The target is a thioredoxin from the fungal family Lasiosphaeriaceae; thioredoxins are small proteins that reduce disulfide bonds in other proteins. The sequence shown may be one domain of a longer protein.

Target sequence: MTVHSIPNDAAFEEAIKSNKIAIVDIGAEWCPDCRATNPIFQRQSEDEKYKGIFFAKLNVDDLKPLSTSLDVRKIPTFLLYKDGVEVARLIEPKQPKLLLDFVEAGL

The binder is a nanobody, a single antibody domain that makes most of its contacts through three loops, CDR1, CDR2 and CDR3. Residues are numbered sequentially along each chain as shown, not by an antibody scheme.

Starting binder: QVQLVESGGGSVQAGGSLRLSCAASGRNTANMPIAWFRQAPGKERENVAVILNPGGPTYYAESVKGRFTISRDNAKNTVYLQMNSLKPEDTAVYYCAATPTYTDDMWNGENYEYWGQGTQVTVSS

Folding the sequences together gives this model.
Amino acid sequence: MTVHSIPNDAAFEEAIKSNKIAIVDIGAEWCPDCRATNPIFQRQSEDEKYKGIFFAKLNVDDLKPLSTSLDVRKIPTFLLYKDGVEVARLIEPKQPKLLLDFVEAGL
Amino acid sequence: QVQLVESGGGSVQAGGSLRLSCAASGRNTANMPIAWFRQAPGKERENVAVILNPGGPTYYAESVKGRFTISRDNAKNTVYLQMNSLKPEDTAVYYCAATPTYTDDMWNGENYEYWGQGTQVTVSS
Repeated sequence: MTVHSIPNDAAFEEAIKSNKIAIVDIGAEWCPDCRATNPIFQRQSEDEKYKGIFFAKLNVDDLKPLSTSLDVRKIPTFLLYKDGVEVARLIEPKQPKLLLDFVEAGL
Repeated sequence: QVQLVESGGGSVQAGGSLRLSCAASGRNTANMPIAWFRQAPGKERENVAVILNPGGPTYYAESVKGRFTISRDNAKNTVYLQMNSLKPEDTAVYYCAATPTYTDDMWNGENYEYWGQGTQVTVSS
């Protein structure tokens, strides 16, 4: 699998409603912390262990009203959805291990 | 909506063991980090152990490493704190706490949204 880009609100709704488990990376291209987490998140999306998880990303600069409605105030923020409902979130991980542990929680 | 209920506290002689339970109920508690904190008389509340998800990972205060084990039974939606080789310094009210929010600072009690009422542990000499 790969990390799917979410270009608009409709695609976001489809991602969380059509997948039993989805994790959405909310970030921006200018964000140094996002650049540090991107390759980690990408590698996790390609790991067979997580084949049941839909990995997605969106850019706050492109989807500001959505990110605001989700109460995302710091980036990167990772949202875990199960059956269309946000069940957990990870805010600004500085240690790669925390992102690994968060994705594992999705299982 | 989320409720945490501690049990298993009591009195024990130094060197003894106790197992605390934290029964969680409410929406989405299985995905929440859960931690044990304790507060001894006249002291600030301190973190004892954290478990991020079913199956680990786990983290411990230095004062309890090797003696305490936090574990999680997802089927029962219950977190346990097995306390071995208890010392009088372990005497405290023990609280479990939960949060849906993961951060690098899971050791900080301010990040925990839900708290139980506490269970007393007394270790006599």

The site on the target has three parts: a strand region running from L80 to I91, a loop from E92 to Q95, and a helix whose K97, L98, D101, F102, E104 and A105 face the binder. It mixes greasy side chains (V87, L90, I91, L98, F102) with charged ones (K94, D101, E104). In the starting model, CDR3 of the binder lay along the strand and reached the loop, while CDR1 and CDR2 covered V87 and the helix.

All structures and effects here were computed, the effects by comparing how a structure prediction model scored each interface, and nothing was measured. Each variant was compared with the baseline, the best design up to that point, and its changes were kept only if binding was predicted to improve.

The first variant combined N31G in CDR1 with Y102R/D104G in CDR3. What it did to predicted binding, relative to the baseline, was reduce it by a large margin. In the baseline, binder N31 touched V87 and its side chain hydrogen-bonded to the backbone of A105. Y102 lay against A88, L90 and F102, and D104 met P93, K94 and L98. The model could not place the variant reliably, so its new contacts are unknown. One likely factor is that arginine put a charge where an aromatic ring had met greasy residues.

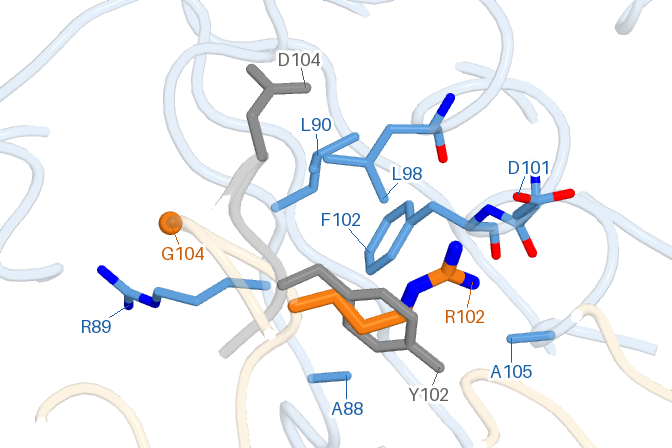
Y102R and D104G laid onto the earlier design's pose, with old side chains gray, new ones orange, and target residues including L90, L98 and F102 blue. Only one of the repeated predictions is pictured each time, with dashes for its possible hydrogen bonds; the description keeps to bonds found in a majority of the models.

The next variant was Y102N/D104L, both in CDR3. With these changes in place, predicted binding fell steeply. D104 had used its side chain to hydrogen-bond to the backbone of K94 and Q95, which leucine cannot do, and asparagine is smaller and more polar than tyrosine. Again no dependable pose emerged, and the two effects cannot be separated.

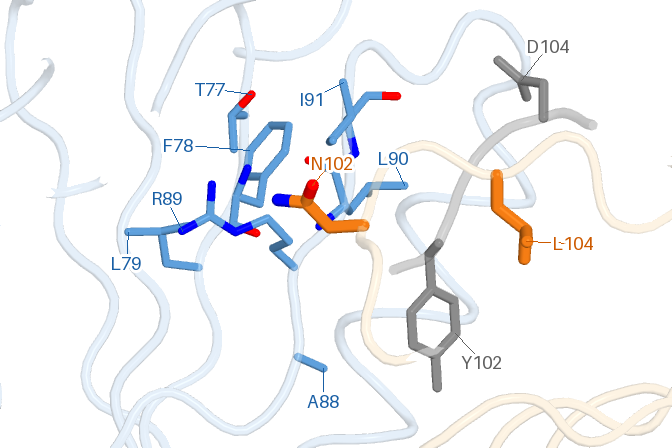
Y102N and D104L laid onto the earlier design's pose, near target residues A88, R89, L90 and I91.

Next came P100F/T103Y, also in CDR3: for the binder against the target, a plain predicted regression from the baseline. The backbone of residue 100 kept its hydrogen bond with the backbone of R89. T103 had only grazed I91 and L98, whereas Y103 rested against I91. These contacts do not explain the loss.

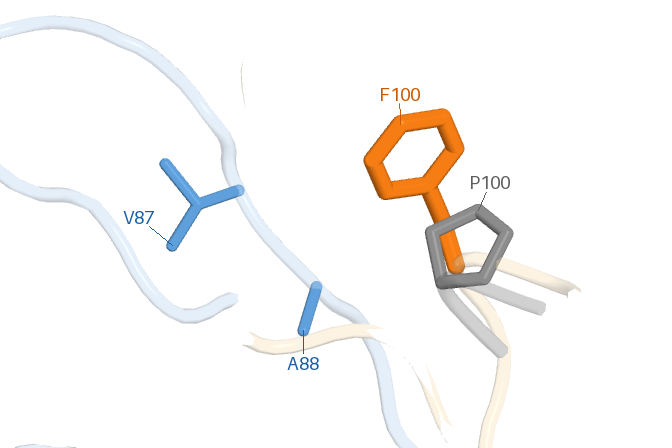
P100F near target residues V87 and A88.

L52M/Y102F/D104S changed one CDR2 residue and two in CDR3. It left the binder's predicted hold on the target much looser than the baseline's. L52 had touched D101, and the other two positions had the contacts already described. No trustworthy pose was found. Phenylalanine keeps an aromatic ring, so the loss may owe more to its partners; serine, for one, lacks aspartate's negative charge.

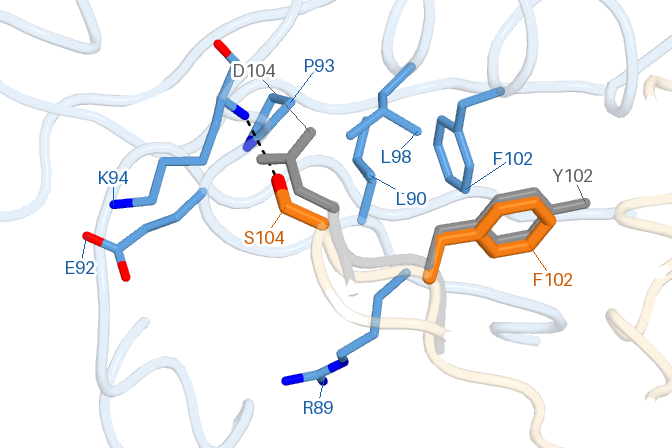
Y102F and D104S near target residues L90, P93, K94, L98 and F102.

The following variant was N28F/N53M, in CDR1 and CDR2. The predicted verdict was neutral for binding, so the baseline stood. N28 had touched V87, but F28 found no lasting contact. N53 had hydrogen-bonded through its side chain to the backbone of D101 and touched A105; M53 lost that bond but lay against both residues. Nearby, T29 picked up V87 and N31 picked up L80, so gains and losses may have roughly cancelled.

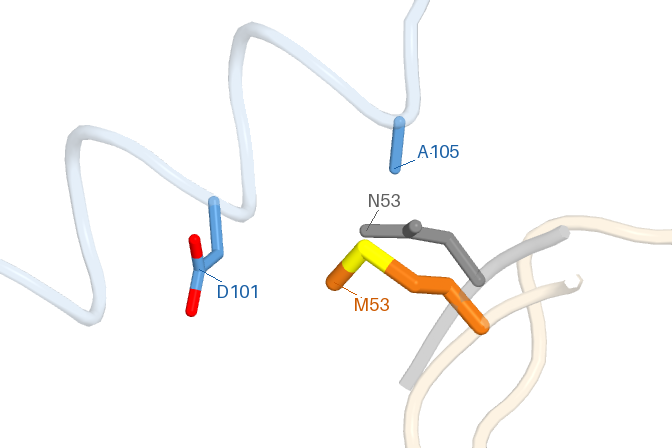
N53M near target residues D101 and A105.

P100W/D104L returned to CDR3. Against the target, this variant was predicted to be a far worse binder than the baseline. Position 100 had contributed a backbone bond to R89, and D104 its contacts with the 93–95 loop and L98. The model gave no reliable pose for either replacement, so the blame cannot be divided from this variant alone.

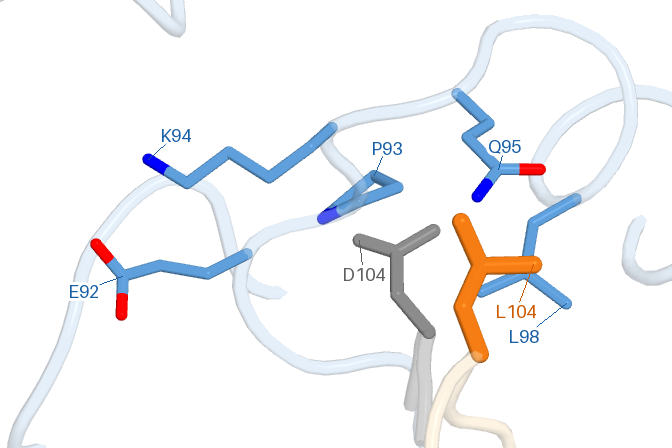
D104L laid onto the earlier design's pose, near target residues P93, K94, Q95 and L98.

D104L was then tried by itself. What it did to predicted binding, relative to the baseline, was reduce it greatly. With no other change present, the loss belongs to this position. Leucine has neither the negative charge that suits neighboring K94 nor any means of hydrogen-bonding through its side chain, a probable reason that the pose became unreliable.

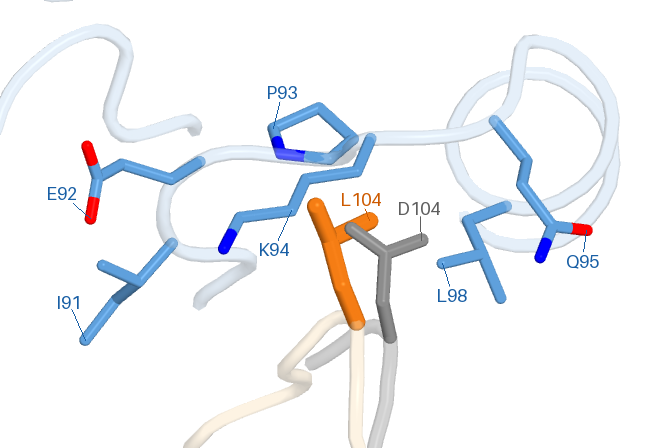
D104L near target residues P93, K94, Q95 and L98.

G55R altered a CDR2 glycine that had no steady contact with the target. With the change in place, predicted binding rose, and R55 joined the baseline. The new side chain only grazed E104, but their opposite charges offer a plausible reason for the gain.

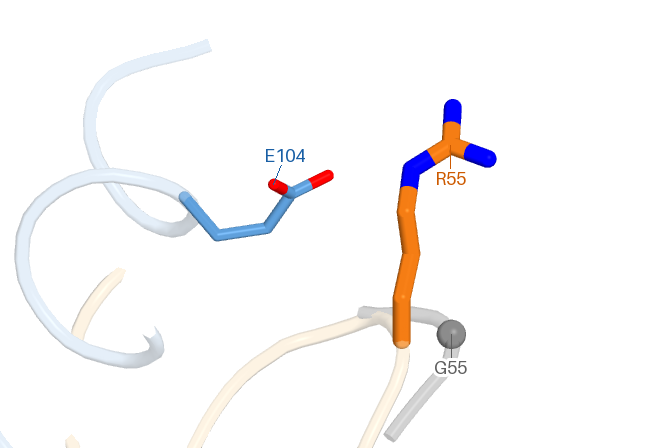
G55R near target residue E104.

Y102L/M106F paired two CDR3 changes: for the binder against the target, a predicted regression from the new baseline. L102 kept the backbone hydrogen bonds to R89 and I91 and still touched L90, but exchanged F102 for L98. F106 gained contact with L98. Elsewhere, N31 and N53 lost their bonds to the backbone of A105 and D101, while N31 bonded to K82 and Y59 to D101. Losing tyrosine's ring may have outweighed the gains.

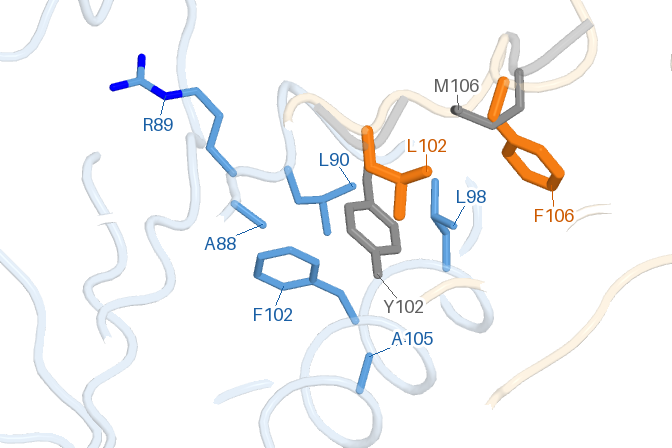
Y102L and M106F near target residues L90, L98 and F102.

N53I/T101V changed CDR2 and CDR3 together. It left the binder's predicted hold looser than the baseline's. I53 touched D101 and E104 but lost the side-chain hydrogen bond to the backbone of D101. V101 rested against I91 just as T101 had, and L52 lost D101. The missing bond may have contributed, although N53M lost it too, without a net penalty in its own pairing.

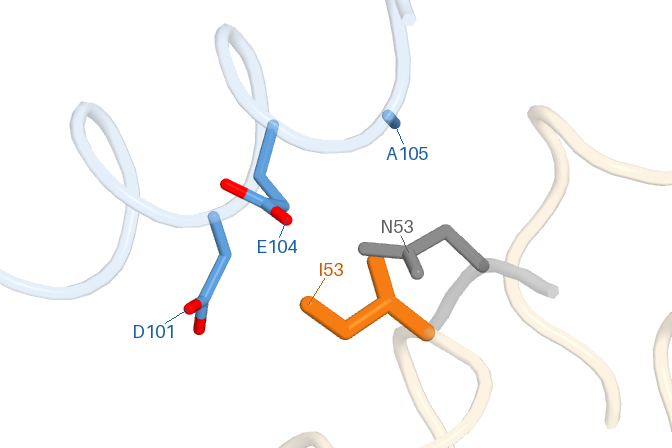
N53I near target residues D101, E104 and A105.

M32I/I34V/P54S touched two CDR1 positions and one in CDR2, none with steady target contact beforehand. The predicted verdict was stabilizing for binding, and all three changes entered the baseline alongside R55. I32 now grazed V87 and A88, while V34 and S54 still had no steady contact. R27 gained a side-chain hydrogen bond to the backbone of V87, as N28 lost its touch on that residue. Which change helped cannot be told.

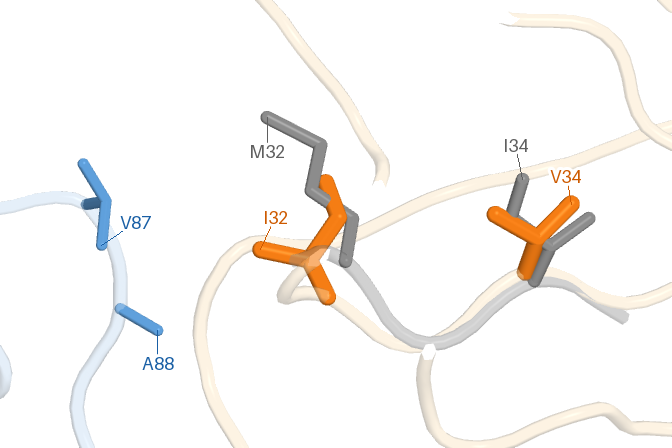
M32I and I34V near target residues V87 and A88.

P33V/N53T/Y102L spanned all three loops. Against the target, it was predicted to be a far worse binder than the baseline. V33, like P33, made no steady contact. T53 kept A105 but lost the bond to the backbone of D101. L102 held its backbone bonds and touched L90, L98 and F102, but not A88. R27 and N31 also lost their bonds to the target's backbone, while Y59 gained one to D101. The causes remain tangled.

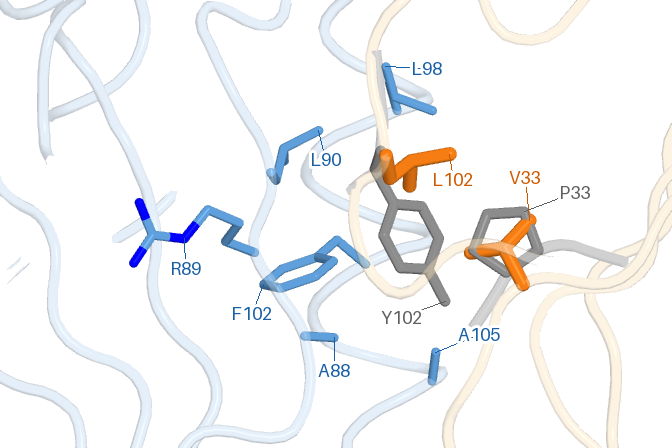
P33V and Y102L near target residues A88, L90, L98 and F102.

Y102L was next tested alone. What it did to predicted binding, relative to the baseline, was reduce it sharply. The backbone bonds to R89 and I91 survived, as did contact with L90 and F102, but A88 was lost, and so was L52's contact with D101. Leucine is greasy yet has no aromatic ring, which suggests that the ring itself matters here.

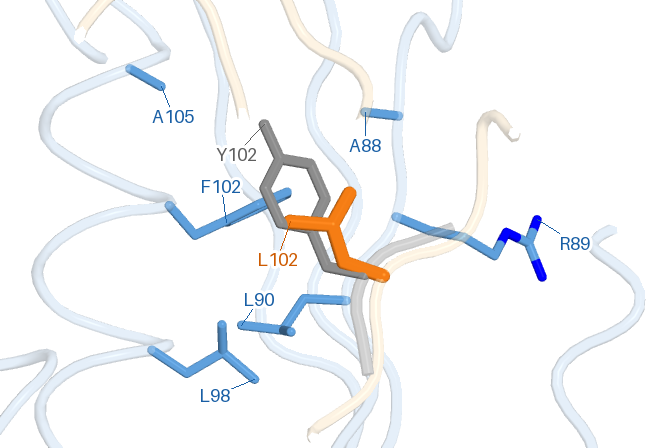
Y102L near target residues A88, L90 and F102.

A30S/M106F changed CDR1 and CDR3. With both in place, predicted binding rose, and both were added to the baseline. Neither A30 nor S30 had steady target contact. M106 had none either, but F106 settled against L98. A large greasy ring meeting a greasy leucine is a reasonable explanation, though the two changes were not separated.

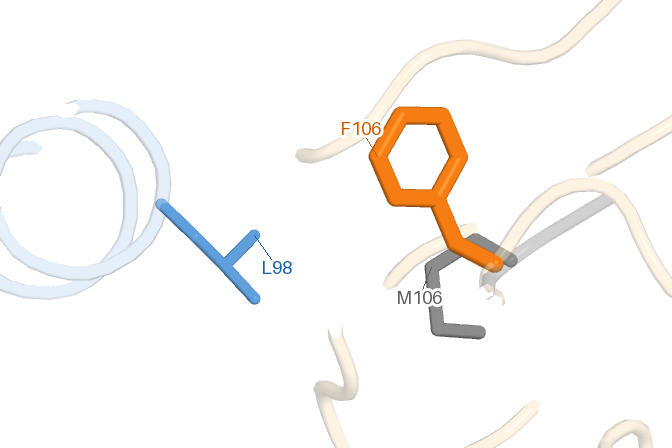
M106F near target residue L98.

Y102S was a single change: for the binder against the target, a large predicted regression from the baseline. The backbone bonds again persisted, but S102 touched only L90, losing A88 and F102. N31 also lost V87, and L52 lost D101. Serine is probably too small and polar to fill tyrosine's place.

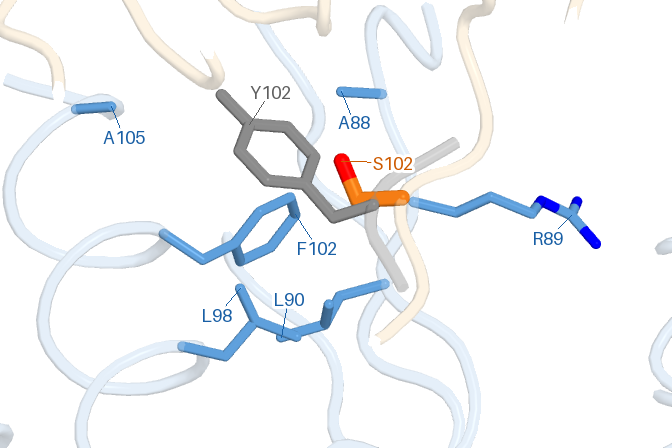
Y102S near target residues A88, L90 and F102.

N53T/Y102L/F106P left the binder's predicted hold far looser than the baseline's. It replaced the CDR2 asparagine that bonded to the backbone of D101, the CDR3 tyrosine, and the phenylalanine resting on L98. No dependable pose was found. Proline lacks an aromatic ring, but Y102L had already proved costly alone in the predictions, so the added effects are unclear.

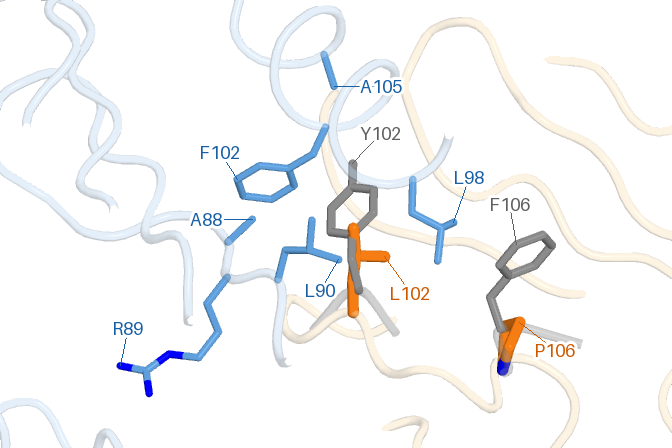
Y102L and F106P near target residues A88, L90, L98 and F102.

R27K was a conservative change in CDR1. The predicted verdict was neutral for binding, and the baseline kept R27. Arginine's side-chain hydrogen bond to the backbone of V87 disappeared, and K27 made no steady contact. That bond therefore seems to have counted for little in the prediction.

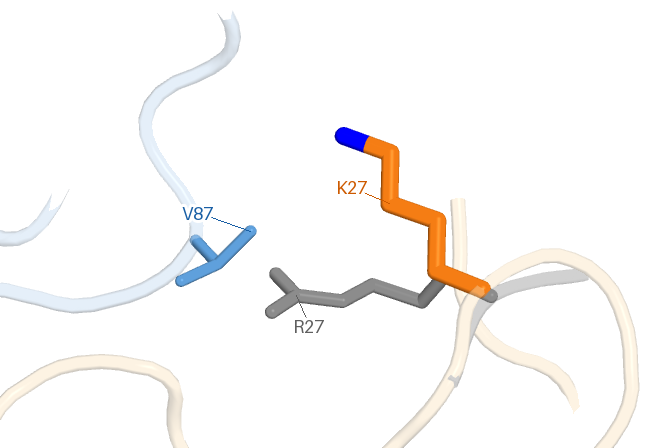
R27K near target residue V87.

N31L/N53S/Y59E combined a CDR1 change with two in CDR2. Against the target, it was predicted to be a far worse binder than the baseline. L31 touched K82 and V87 but lost the bond to the backbone of A105; S53 kept A105 but lost the bond to the backbone of D101. Y59 had grazed K97 and D101, while E59 held neither. N28 regained V87 as R27 lost its bond there. Losing two side-chain hydrogen bonds in the center may be part of the cause.

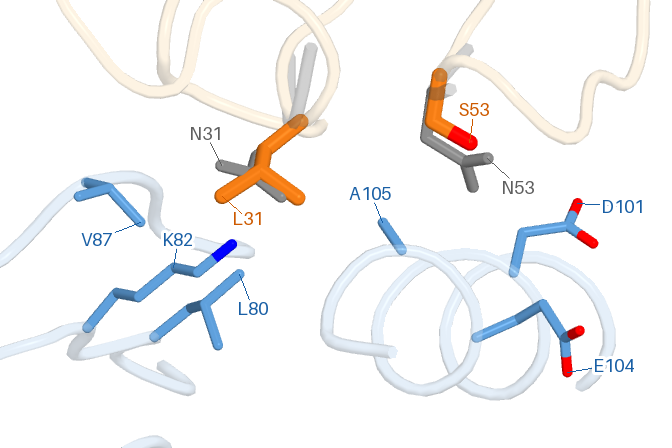
N31L and N53S near target residues K82, V87, D101 and A105.

Y102I/F106Y changed two CDR3 aromatics. What it did to predicted binding, relative to the baseline, was reduce it. I102 kept the backbone bonds and touched L90, L98 and F102, but lost A88. Y106 no longer held L98, and L52 lost D101. I32 gained A88, and D104 bonded to Q95, without making up the difference. The loss of the ring at 102 is again a likely contributor.

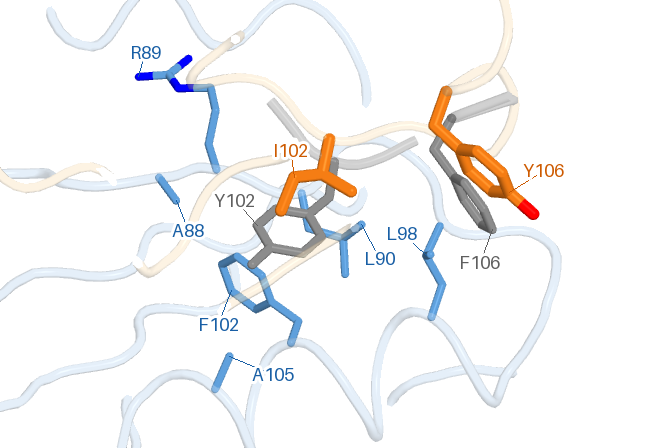
Y102I and F106Y near target residues A88, L90, L98 and F102.

The best design overall was therefore the baseline carrying A30S, M32I, I34V, P54S, G55R and M106F. It was predicted to bind far better than the starting design, with a confident interface, though whether it truly binds is unknown.

Final binder: QVQLVESGGGSVQAGGSLRLSCAASGRNTSNIPVAWFRQAPGKERENVAVILNSRGPTYYAESVKGRFTISRDNAKNTVYLQMNSLKPEDTAVYYCAATPTYTDDFWNGENYEYWGQGTQVTVSS

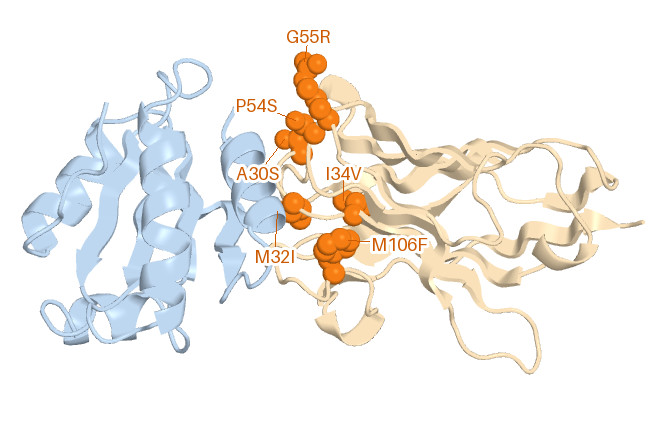
The whole final complex, with the target pale blue, the binder pale orange, and side chains that differ from the start shown as orange spheres.

For this target, the predictions favor a binder whose CDR3 carries the interface. Position 102 calls for tyrosine: leucine and serine each cost much when tried alone, even with the backbone bonds to R89 and I91 intact. Phenylalanine was tried only in company, so the value of the hydroxyl is unresolved. Position 104 calls for aspartate, whose side chain bonds to the backbone of K94 and Q95; leucine alone was very costly, while glycine and serine failed only in combinations. At 106, phenylalanine against L98 looks favorable, but its gain came together with A30S.

Around that core, the predictions favor arginine at 55, near E104, a gain seen in isolation. Asparagine at 31 and 53 is the cautious choice, since it bonds to the backbone of A105 and D101, but no replacement there was tested alone. Position 27 appears tolerant, as lysine served as well as arginine. Above all, avoid trading the ring at 102 for an aliphatic or small polar side chain, or the acid at 104 for a greasy one.